Designing a minibinder against a DUF6285 domain-containing protein

A tryptophan sits on a helix just past a short loop in the target, a DUF6285 domain-containing protein from Spirochaetia. The site around it is mostly helical and mixes nonpolar side chains with lysines and arginines. All structures and binding effects here, however believable, are computed rather than measured.

Target sequence: MQDRPDAADLLEAVGDFLKKDILPAVRNDDLLSYKTLVSWNMLGILAREVKVGGRSLAVDINELAALLNRTPPEPSLDYPGAVEQARKMKEELSTEIRKNKAGSPDSPYWQYARESLKRKLEISNPRFSLQD

Starting binder, 93 residues: SFEKKIKKKFIKIQIINLLLLLLSEAKDDNEKARNAIAALAVLFDAHPPDALKSFEDNLEKLLDIFDPKTAKLLKILYKIAKEFADFDDDDDD

Folding the sequences together gives this model.
């Protein structure tokens, strides 16, 4: 059972405070305004990572396993461990793509490369929309 | 520092956007070009320093197999990835 407010809720709340209260208060200081805006942006990124990062990473690992023709690995017990699992599999996939000459836009390798980057961008840039 | 960590994060977002643009521009290119960019995109996504090393080792050949517009984007990606890797050489105090 998740505590409420959870980490994502708190990150959003602090971000909202920065944007709504602090930014107007410091608007005449260019450097402090800049730092406030980037801080708000970073808290938004963190909140999205907390909300969906684990699910997005699980999708990534399953797709990588399928492309490498192997059984999905045992799920890591923590998020950094899952990140490292995916990283190693991506390095192997990059080597496999070069070896197999799998550069067709209709190939599952091309589709994975594009869709995995889009998922990352959705976390980092919430206004990015997936396009066909 | 605050500025360094933030800049590094924004540079990584720039790398992701450039990789998506490169995939779009190269999709109708020859098989060798498409294969190279797909592999590079996955490697950059995994670990930008390793991707940069692979990129540097093959830069002349990569630039030769793409059309001029895609080659220009590759040069921009190289410059940005180099900037990202240089942050790893700074002190972490």
């Amino acid at each position: 059972m998740q505590d409420r407010p959870d980490a994502a809720d708190l990150l959003e709340a602090v971000g909202d405070f920065l944007k709504k209260d602090i930014l107007p208060a410091v608007r005449n200081d260019d450097l402090l305004s800049y730092k406030t805006l980037v801080s708000w942006n970073m808290l938004g990124i963190l909140a999205r990572e907390v909300k969906v990062g684990g699910r997005s990473l699980a999708v990534d690992i399953n797709e990588l396993a399928a492309l490498l023709n192997r059984t999905p690995p045992e799920p890591s017990l923590d998020y950094p461990g899952a990140v490292e699992q995916a990283r190693k599999m991506k390095e192997e996939l990059s080597t496999e793509i070069r070896k197999n000459k799998a550069g067709s836009p209709d190939s599952p390798y091309w589709q994975y490369a594009r869709e995995s980057l889009k998922r990352k961008l959705e976390i980092s840039n919430p206004r990015f929309s997936l396009q066909d | 520092s605050f500025e360094k960590k933030i800049k590094k994060k924004f540079i990584k977002i720039q790398i992701i956007n450039l990789l998506l643009l490169l995939l779009s521009e190269a999709k109708d290119d020859n098989e060798k070009a498409r294969n190279a960019i797909a592999a590079l995109a996955v490697l950059f996504d995994a670990h930008p320093p390793d991707a940069l090393k692979s990129f540097e080792d093959n830069l002349e050949k990569l630039l030769d197999i793409f059309d001029p517009k895609t080659a220009k984007l590759l040069k921009i990606l190289y410059k940005i990835a180099k900037e990202f890797a240089d942050f790893d050489d700074d002190d972490d105090d």

Each trial makes its swaps in the incumbent, the best binder so far, and is judged against it. Swapped residues always belong to the binder, and the partners they touch belong to the target.

1. Binder Phe2, in helix 1, rests on target Lys35. In helix 2, Asn35 meets the target's 100–102 loop, and Val42 nestles among Lys90, Leu93, Ser94, Tyr112 and Ala113. True or false: Phe2Leu, Asn35Tyr and Val42Asp strengthen predicted binding? False; it gets far weaker. The binder shifts, Leu2 and Tyr35 find no lasting partner, and Asp42 pairs with target Arg98. A charge probably suits the valine's largely nonpolar niche poorly, though the other swaps may share the blame. The starting design stays.

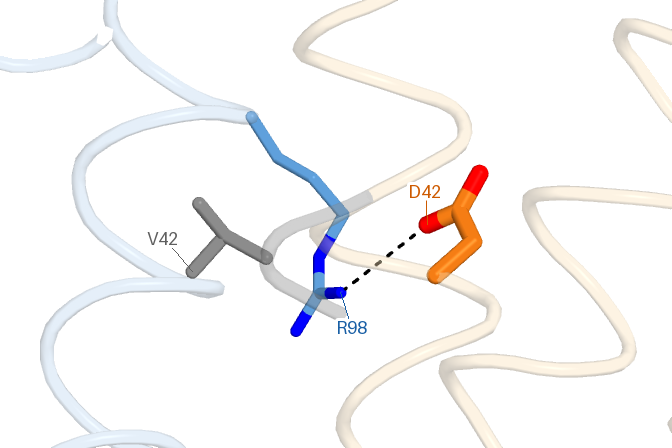
Val42Asp near target Arg98, with the old binder laid onto the new pose; old side chains are gray, new ones orange and target residues blue. These views use one predicted model apiece and draw its polar contacts as dashes; the text follows the consensus of the predictions, so the two can differ.

2. Binder Ile16, in helix 1, lies against target Leu117, Lys120 and Leu121. In helix 2, Leu43 grazes Glu91, Ser94 and Arg98, while Asp45 forms salt bridges with Lys90 and Lys120. Can the Ile16Asp, Leu43Ala, Asp45Gln variant out-bind the incumbent? Yes, it is predicted to, and all three swaps carry forward. Asp16 takes over the bridge to Lys120 while still touching both leucines, Gln45 hydrogen-bonds to Lys90 and Ser116, and Ala43 stays marginal. The gain may come from this redistribution of polar partners.

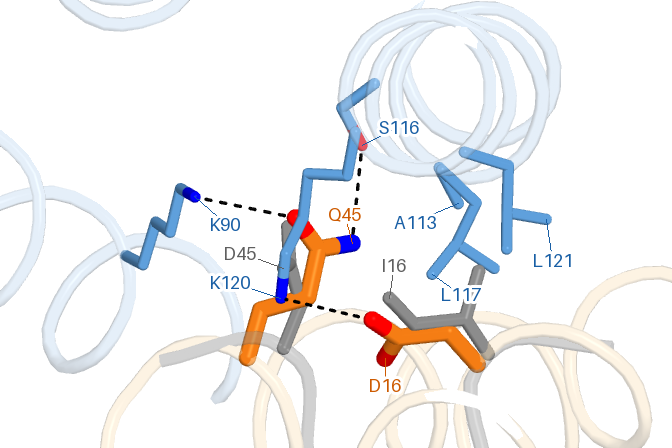
Asp45Gln and Ile16Asp with target Lys90, Ser116, Leu117, Lys120 and Leu121.

3. Binder Asp16 bridges to target Lys120, Leu20 lies a turn along amid Arg114, Leu117, Lys118 and Leu121, and Ala38 in helix 2 touches Trp110. Do Asp16Asn, Leu20Ala and Ala38Phe render the binder less effective? Yes, far less in the prediction, so they are dropped. Asn16 loses the bridge, Ala20 trades its helical partners for Phe128 and Leu130, and Phe38 pushes in among Ile97, Tyr109 and Trp110. Lost charge pairing, lost packing and crowding could each contribute.

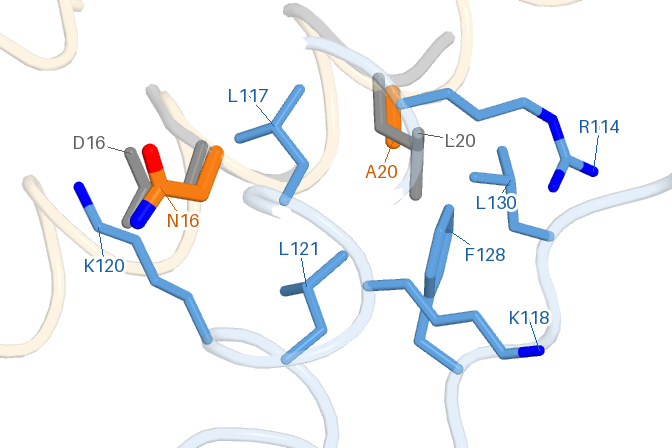
Leu20Ala and Asp16Asn with target Arg114, Leu117, Lys120, Leu121 and Phe128.

4. In binder helix 2, Glu31 touches target Gly103, while Arg34 hydrogen-bonds to that glycine's backbone and leans on Pro105 and Trp110. Would Glu31Arg with Arg34Gln compromise the binder's hold? Unlikely; the predicted hold stays about the same, as does the incumbent. Arg31 only brushes Lys101, and Gln34 settles on Ser104 and Pro105. Binder Asn35 picks up a bond to Gly103, perhaps compensating.

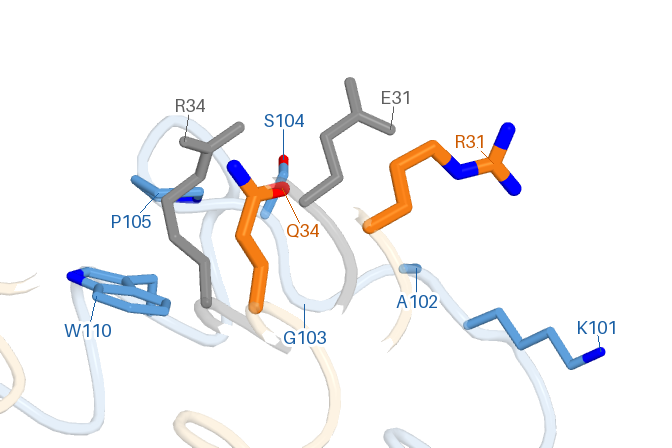
Arg34Gln and Glu31Arg with target Lys101, Gly103, Ser104, Pro105 and Trp110.

5. Binder Asn17, in helix 1, touches target Leu121 and Phe128, and Asp50, in helix 3, sits near the like-charged Glu91. True or false: Asn17Gln with Asp50Lys strengthens predicted binding? True, it improves, and this variant becomes the incumbent. The longer Gln17 keeps both partners and adds a hydrogen bond to Asn125, while Lys50 forms a salt bridge with Glu91. Turning repulsion into attraction is a plausible reason, though neither swap is tested alone.

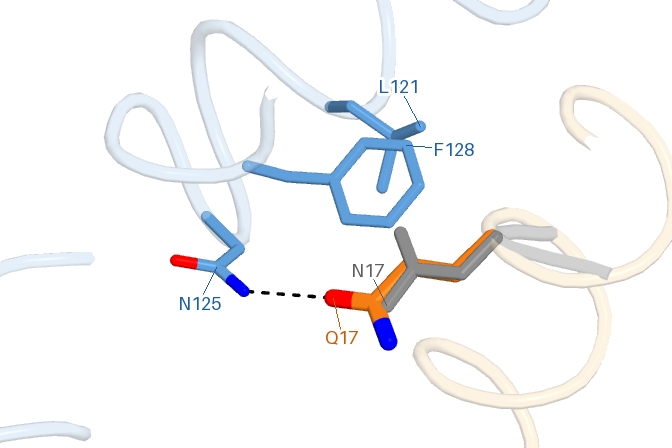
Asn17Gln with target Leu121, Asn125 and Phe128.

6. Binder Ile6, in helix 1, covers target Val38 and Met42; Leu52 and Glu60, in helix 3, have no regular partner. Can the Ile6Ala, Leu52Tyr, Glu60Asp variant out-bind the incumbent? No, the prediction is a tie, and the incumbent stands. Ala6 hardly reaches its partners, and the helix 3 swaps stay off the interface. Binder Phe2 now touches Val38, which may make up for the smaller side chain.

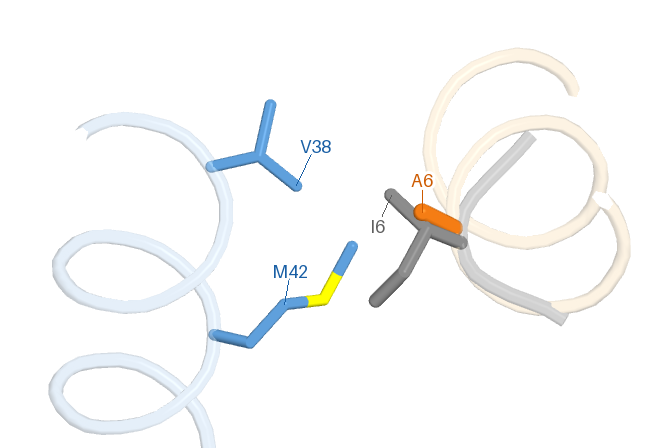
Ile6Ala with target Val38 and Met42.

7. Binder Phe10, in helix 1, spans target Val38, Asn41 and Met42, and Ala38 rests on Trp110. Do Phe10Leu and Ala38Glu render the binder less effective? Yes, it is predicted to bind less well, and both are discarded. Leu10 retains only Met42. Glu38 reaches Ile97, Tyr109 and the Trp110 backbone, but binder Arg34 and Asn35 lose hydrogen bonds to the target loop. Like phenylalanine earlier, glutamate may be too large for this spot.

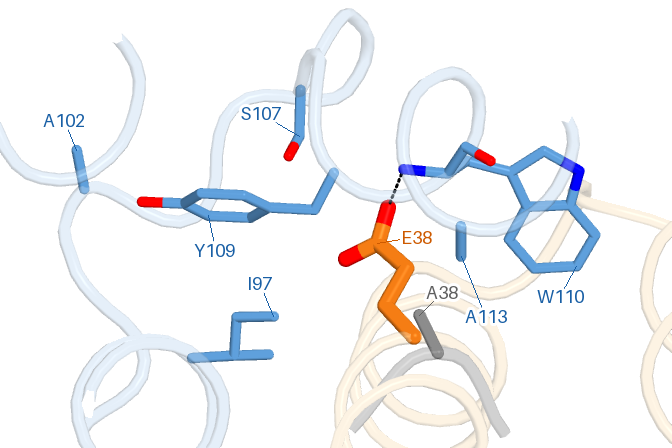
Ala38Glu with target Ile97, Tyr109, Trp110 and Ala113.

8. Binder Arg34 meets target Gly103, Pro105 and Trp110, whereas Asn30 in a loop and Phe84 in helix 4 make no stable contact. Would Asn30Thr, Arg34Glu and Phe84Leu compromise the hold? Probably not; the computed hold is much the same, and the incumbent remains. Glu34 keeps only Trp110, and Thr30 and Leu84 stay clear of the target. The arginine's charge and backbone bond both seem dispensable.

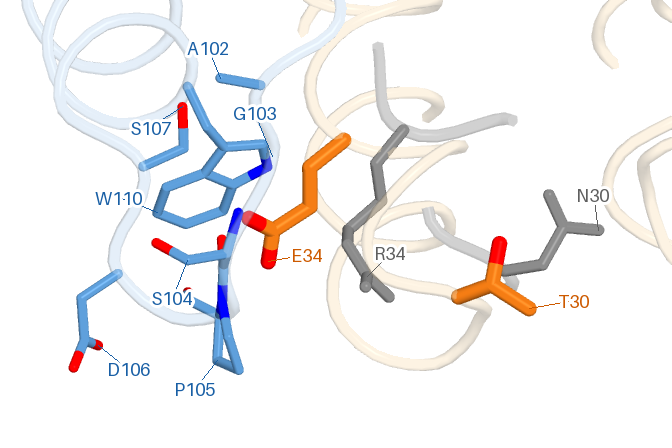
Arg34Glu and Asn30Thr with target Gly103, Pro105 and Trp110.

9. Along binder helix 1, Phe10 covers target Val38, Asn41 and Met42, Lys12 lies near the like-charged Lys120, and Leu21 touches Phe128 and Leu130. True or false: Phe10Leu, Lys12Arg and Leu21Glu strengthen predicted binding? False; it is essentially unchanged, so none is kept. Leu10 again holds only Met42, Arg12 preserves the charge conflict, and Glu21 still touches Phe128. Since Phe10Leu is tolerated here, Ala38Glu looks the likelier cause of the loss in trial 7.

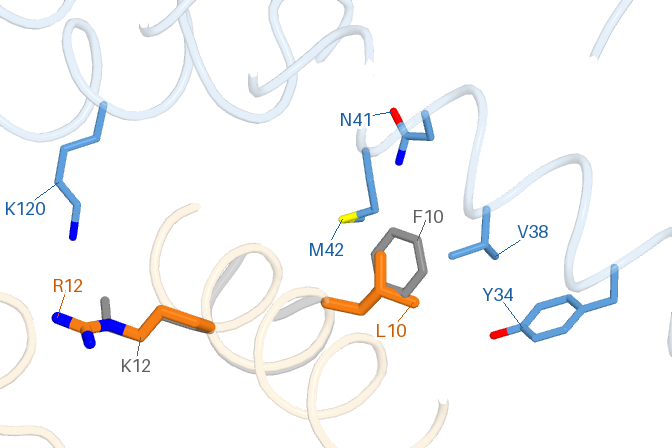
Phe10Leu and Lys12Arg with target Val38, Asn41, Met42 and Lys120.

10. Binder Leu20 fits among target Arg114, Leu117, Lys118, Leu121 and Phe128, Lys27 at the end of helix 1 skims Pro105 and Trp110, and Lys50 pairs with Glu91. Can the Leu20Ile, Lys27Asn, Lys50Leu variant out-bind the incumbent? No, it is predicted to fall short and is set aside. Ile20 keeps the leucine's partners and adds Leu130, but Asn27 and Leu50 drift out of contact. The missing salt bridge is a reasonable suspect, although isoleucine's different branching could also matter.

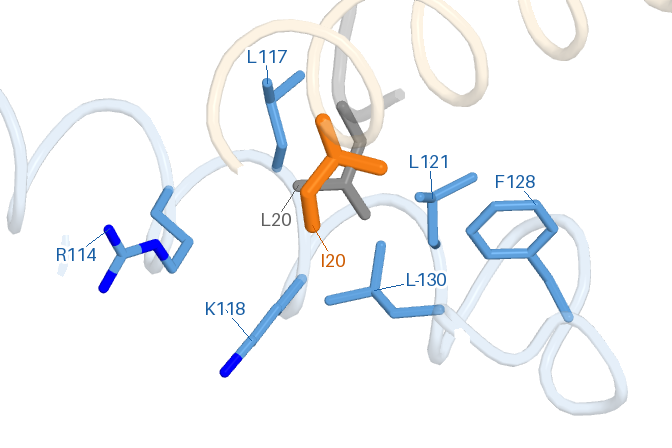
Leu20Ile with target Arg114, Leu117, Lys118, Leu121, Phe128 and Leu130.

11. Binder Leu21 lies on target Phe128 and Leu130, while Leu59 in helix 3 has no settled partner. Do Leu21Lys and Leu59Tyr render the binder less effective? No; it is about equally effective as modelled, and the incumbent holds. Lys21 just grazes Leu130, and Tyr59 stays off the target. With either charge tolerated, position 21 probably sits at a forgiving edge.

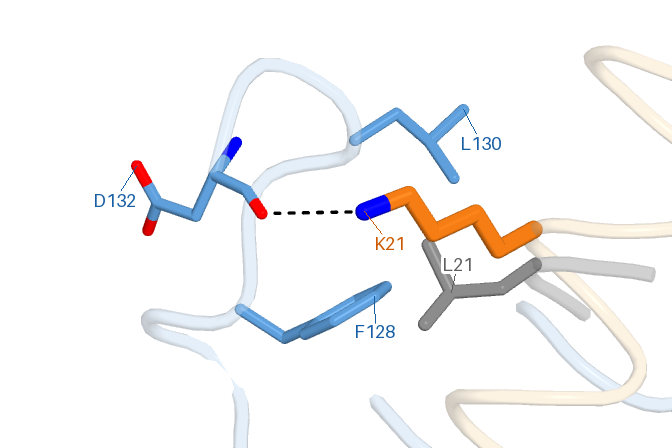
Leu21Lys with target Phe128, Leu130 and Asp132.

12. In binder helix 1, Glu3 bridges to target Lys35, Gln17 touches Leu121 and Phe128 and bonds to Asn125, and Leu21 meets Phe128 and Leu130. Would Glu3Lys, Gln17Thr and Leu21Met compromise the hold? Unlikely; it is expected to stay about level, so nothing is adopted. Lys3 loses contact, and Thr17 and Met21 keep only Phe128. Neither lost polar link seems essential, which points toward Lys50 as the larger contributor in trial 5.

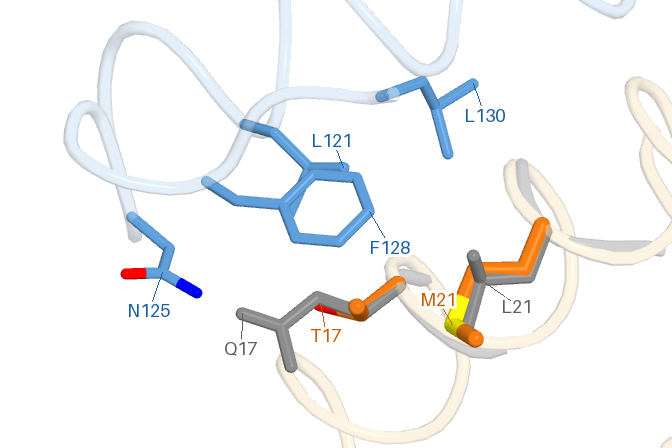
Gln17Thr and Leu21Met with target Leu121, Asn125, Phe128 and Leu130.

13. Binder Lys9, in helix 1, leans on target Met42, and Pro49, in helix 3, makes no lasting contact. True or false: Lys9Leu with Pro49Ile strengthens predicted binding? False; it hardly changes, and the incumbent continues. Leu9 only brushes Met42 and Ile45, and Ile49 finds no partner. A more hydrophobic side chain presumably gains little without a close fit.

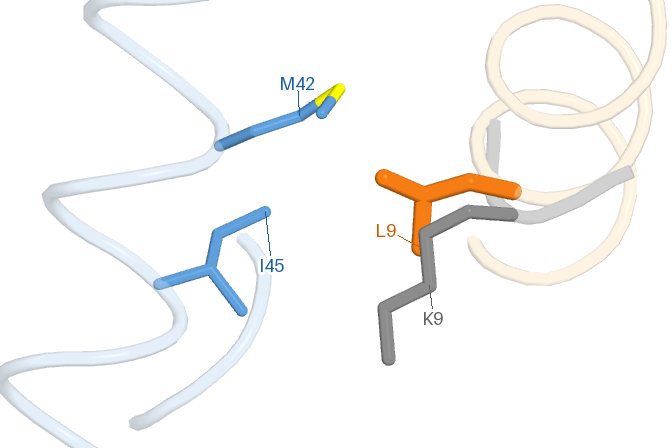
Lys9Leu with target Met42 and Ile45.

14. Binder Arg34 bonds to target Gly103 and touches Pro105 and Trp110, while the loop residue Asp67 has no consistent partner. Can the Arg34Glu, Asp67Asn variant out-bind the incumbent? No, they tie in the prediction, and the swaps are left behind. Glu34 lies against Ser104 and Pro105 this time, and Asn67 remains out of contact. This stretch of target loop appears to accept varied polar side chains.

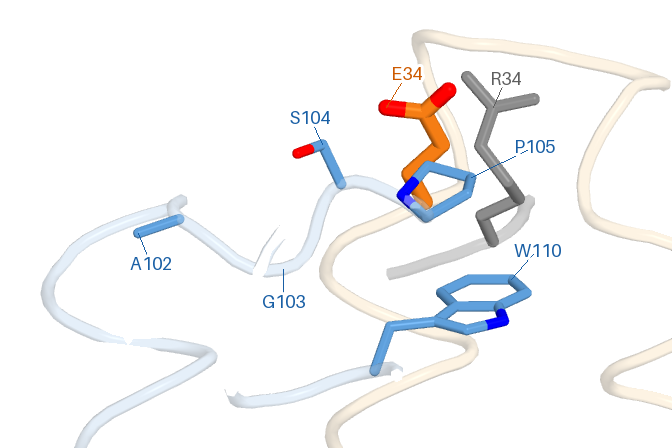
Arg34Glu with target Gly103, Ser104, Pro105 and Trp110.

15. Binder Ile6 contacts target Val38 and Met42, and Phe87 in helix 4 sits outside the interface. Do Ile6Ala and Phe87Val render the binder less effective? No; predicted binding is about equal, and the incumbent stays. Ala6 keeps Met42, and Val87 gains no partner. Binder Phe2 spreads onto Val38 and Met42, again suggesting that a neighbour can fill in.

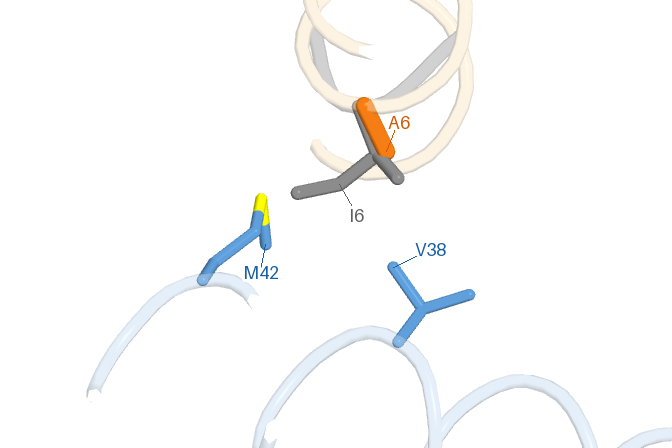
Ile6Ala with target Val38 and Met42.

16. In binder helix 2, Ala41 grazes target Ala113 and Leu117, and Val42 sits among Lys90, Leu93, Ser94, Ile97, Tyr112 and Ala113. Would Ala41Thr with Val42Leu compromise the hold? Unlikely; the modelled hold is similar, so neither is retained. Thr41 rests on Ala113, while Leu42 gives up Ile97 and Ala113 but keeps the rest. Leucine probably succeeds valine more easily than aspartate does because it is nonpolar.

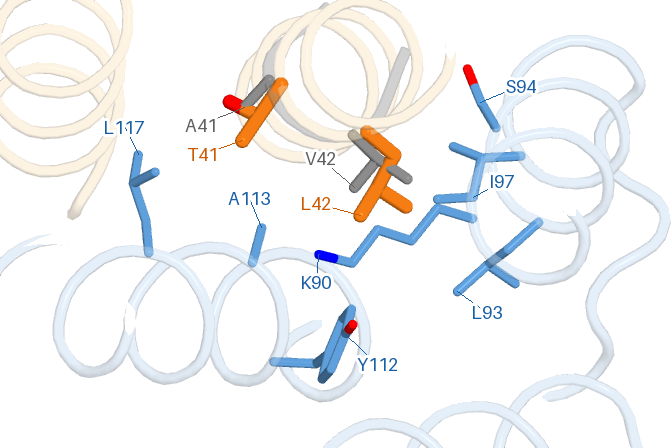
Val42Leu and Ala41Thr with target Lys90, Leu93, Ser94, Tyr112 and Ala113.

The best design overall comes from trial 5 and carries Ile16Asp, Asn17Gln, Leu43Ala, Asp45Gln and Asp50Lys. It is predicted to bind far better than the start, with a confidently modelled interface.

Final binder: SFEKKIKKKFIKIQIDQLLLLLLSEAKDDNEKARNAIAALAVAFQAHPPKALKSFEDNLEKLLDIFDPKTAKLLKILYKIAKEFADFDDDDDD

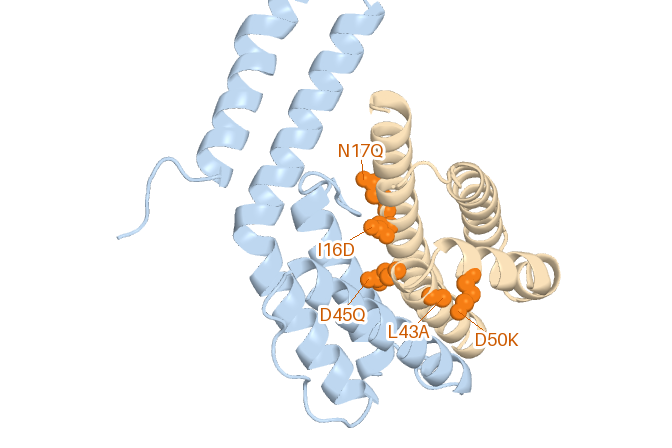
The whole final complex, with the target pale blue, the binder pale orange and side chains that differ from the start as orange spheres.

The predictions favor a nonpolar core flanked by matched charges, though the swaps came in groups and each position's share is inferred. In the core, they favor binder Leu20 against target Leu117 and Leu121, a small Ala38 beside target Trp110, and valine or leucine at binder position 42 against target Leu93 and Tyr112. Binder Leu23, on target Trp110, is never varied.

Around that core, they favor an acid at binder position 16 for target Lys120, glutamine at 45 for target Lys90 and Ser116, and a lysine at 50 for target Glu91. Binder Asn35 supplies hydrogen bonds to the target loop's backbone, while binder positions 6, 10, 17, 21 and 34 appear more forgiving. The changes to avoid, on these predictions, are a charge at binder position 42, bulk at 35 or 38, shrinking Leu20, and removing the charge at 16 or 50.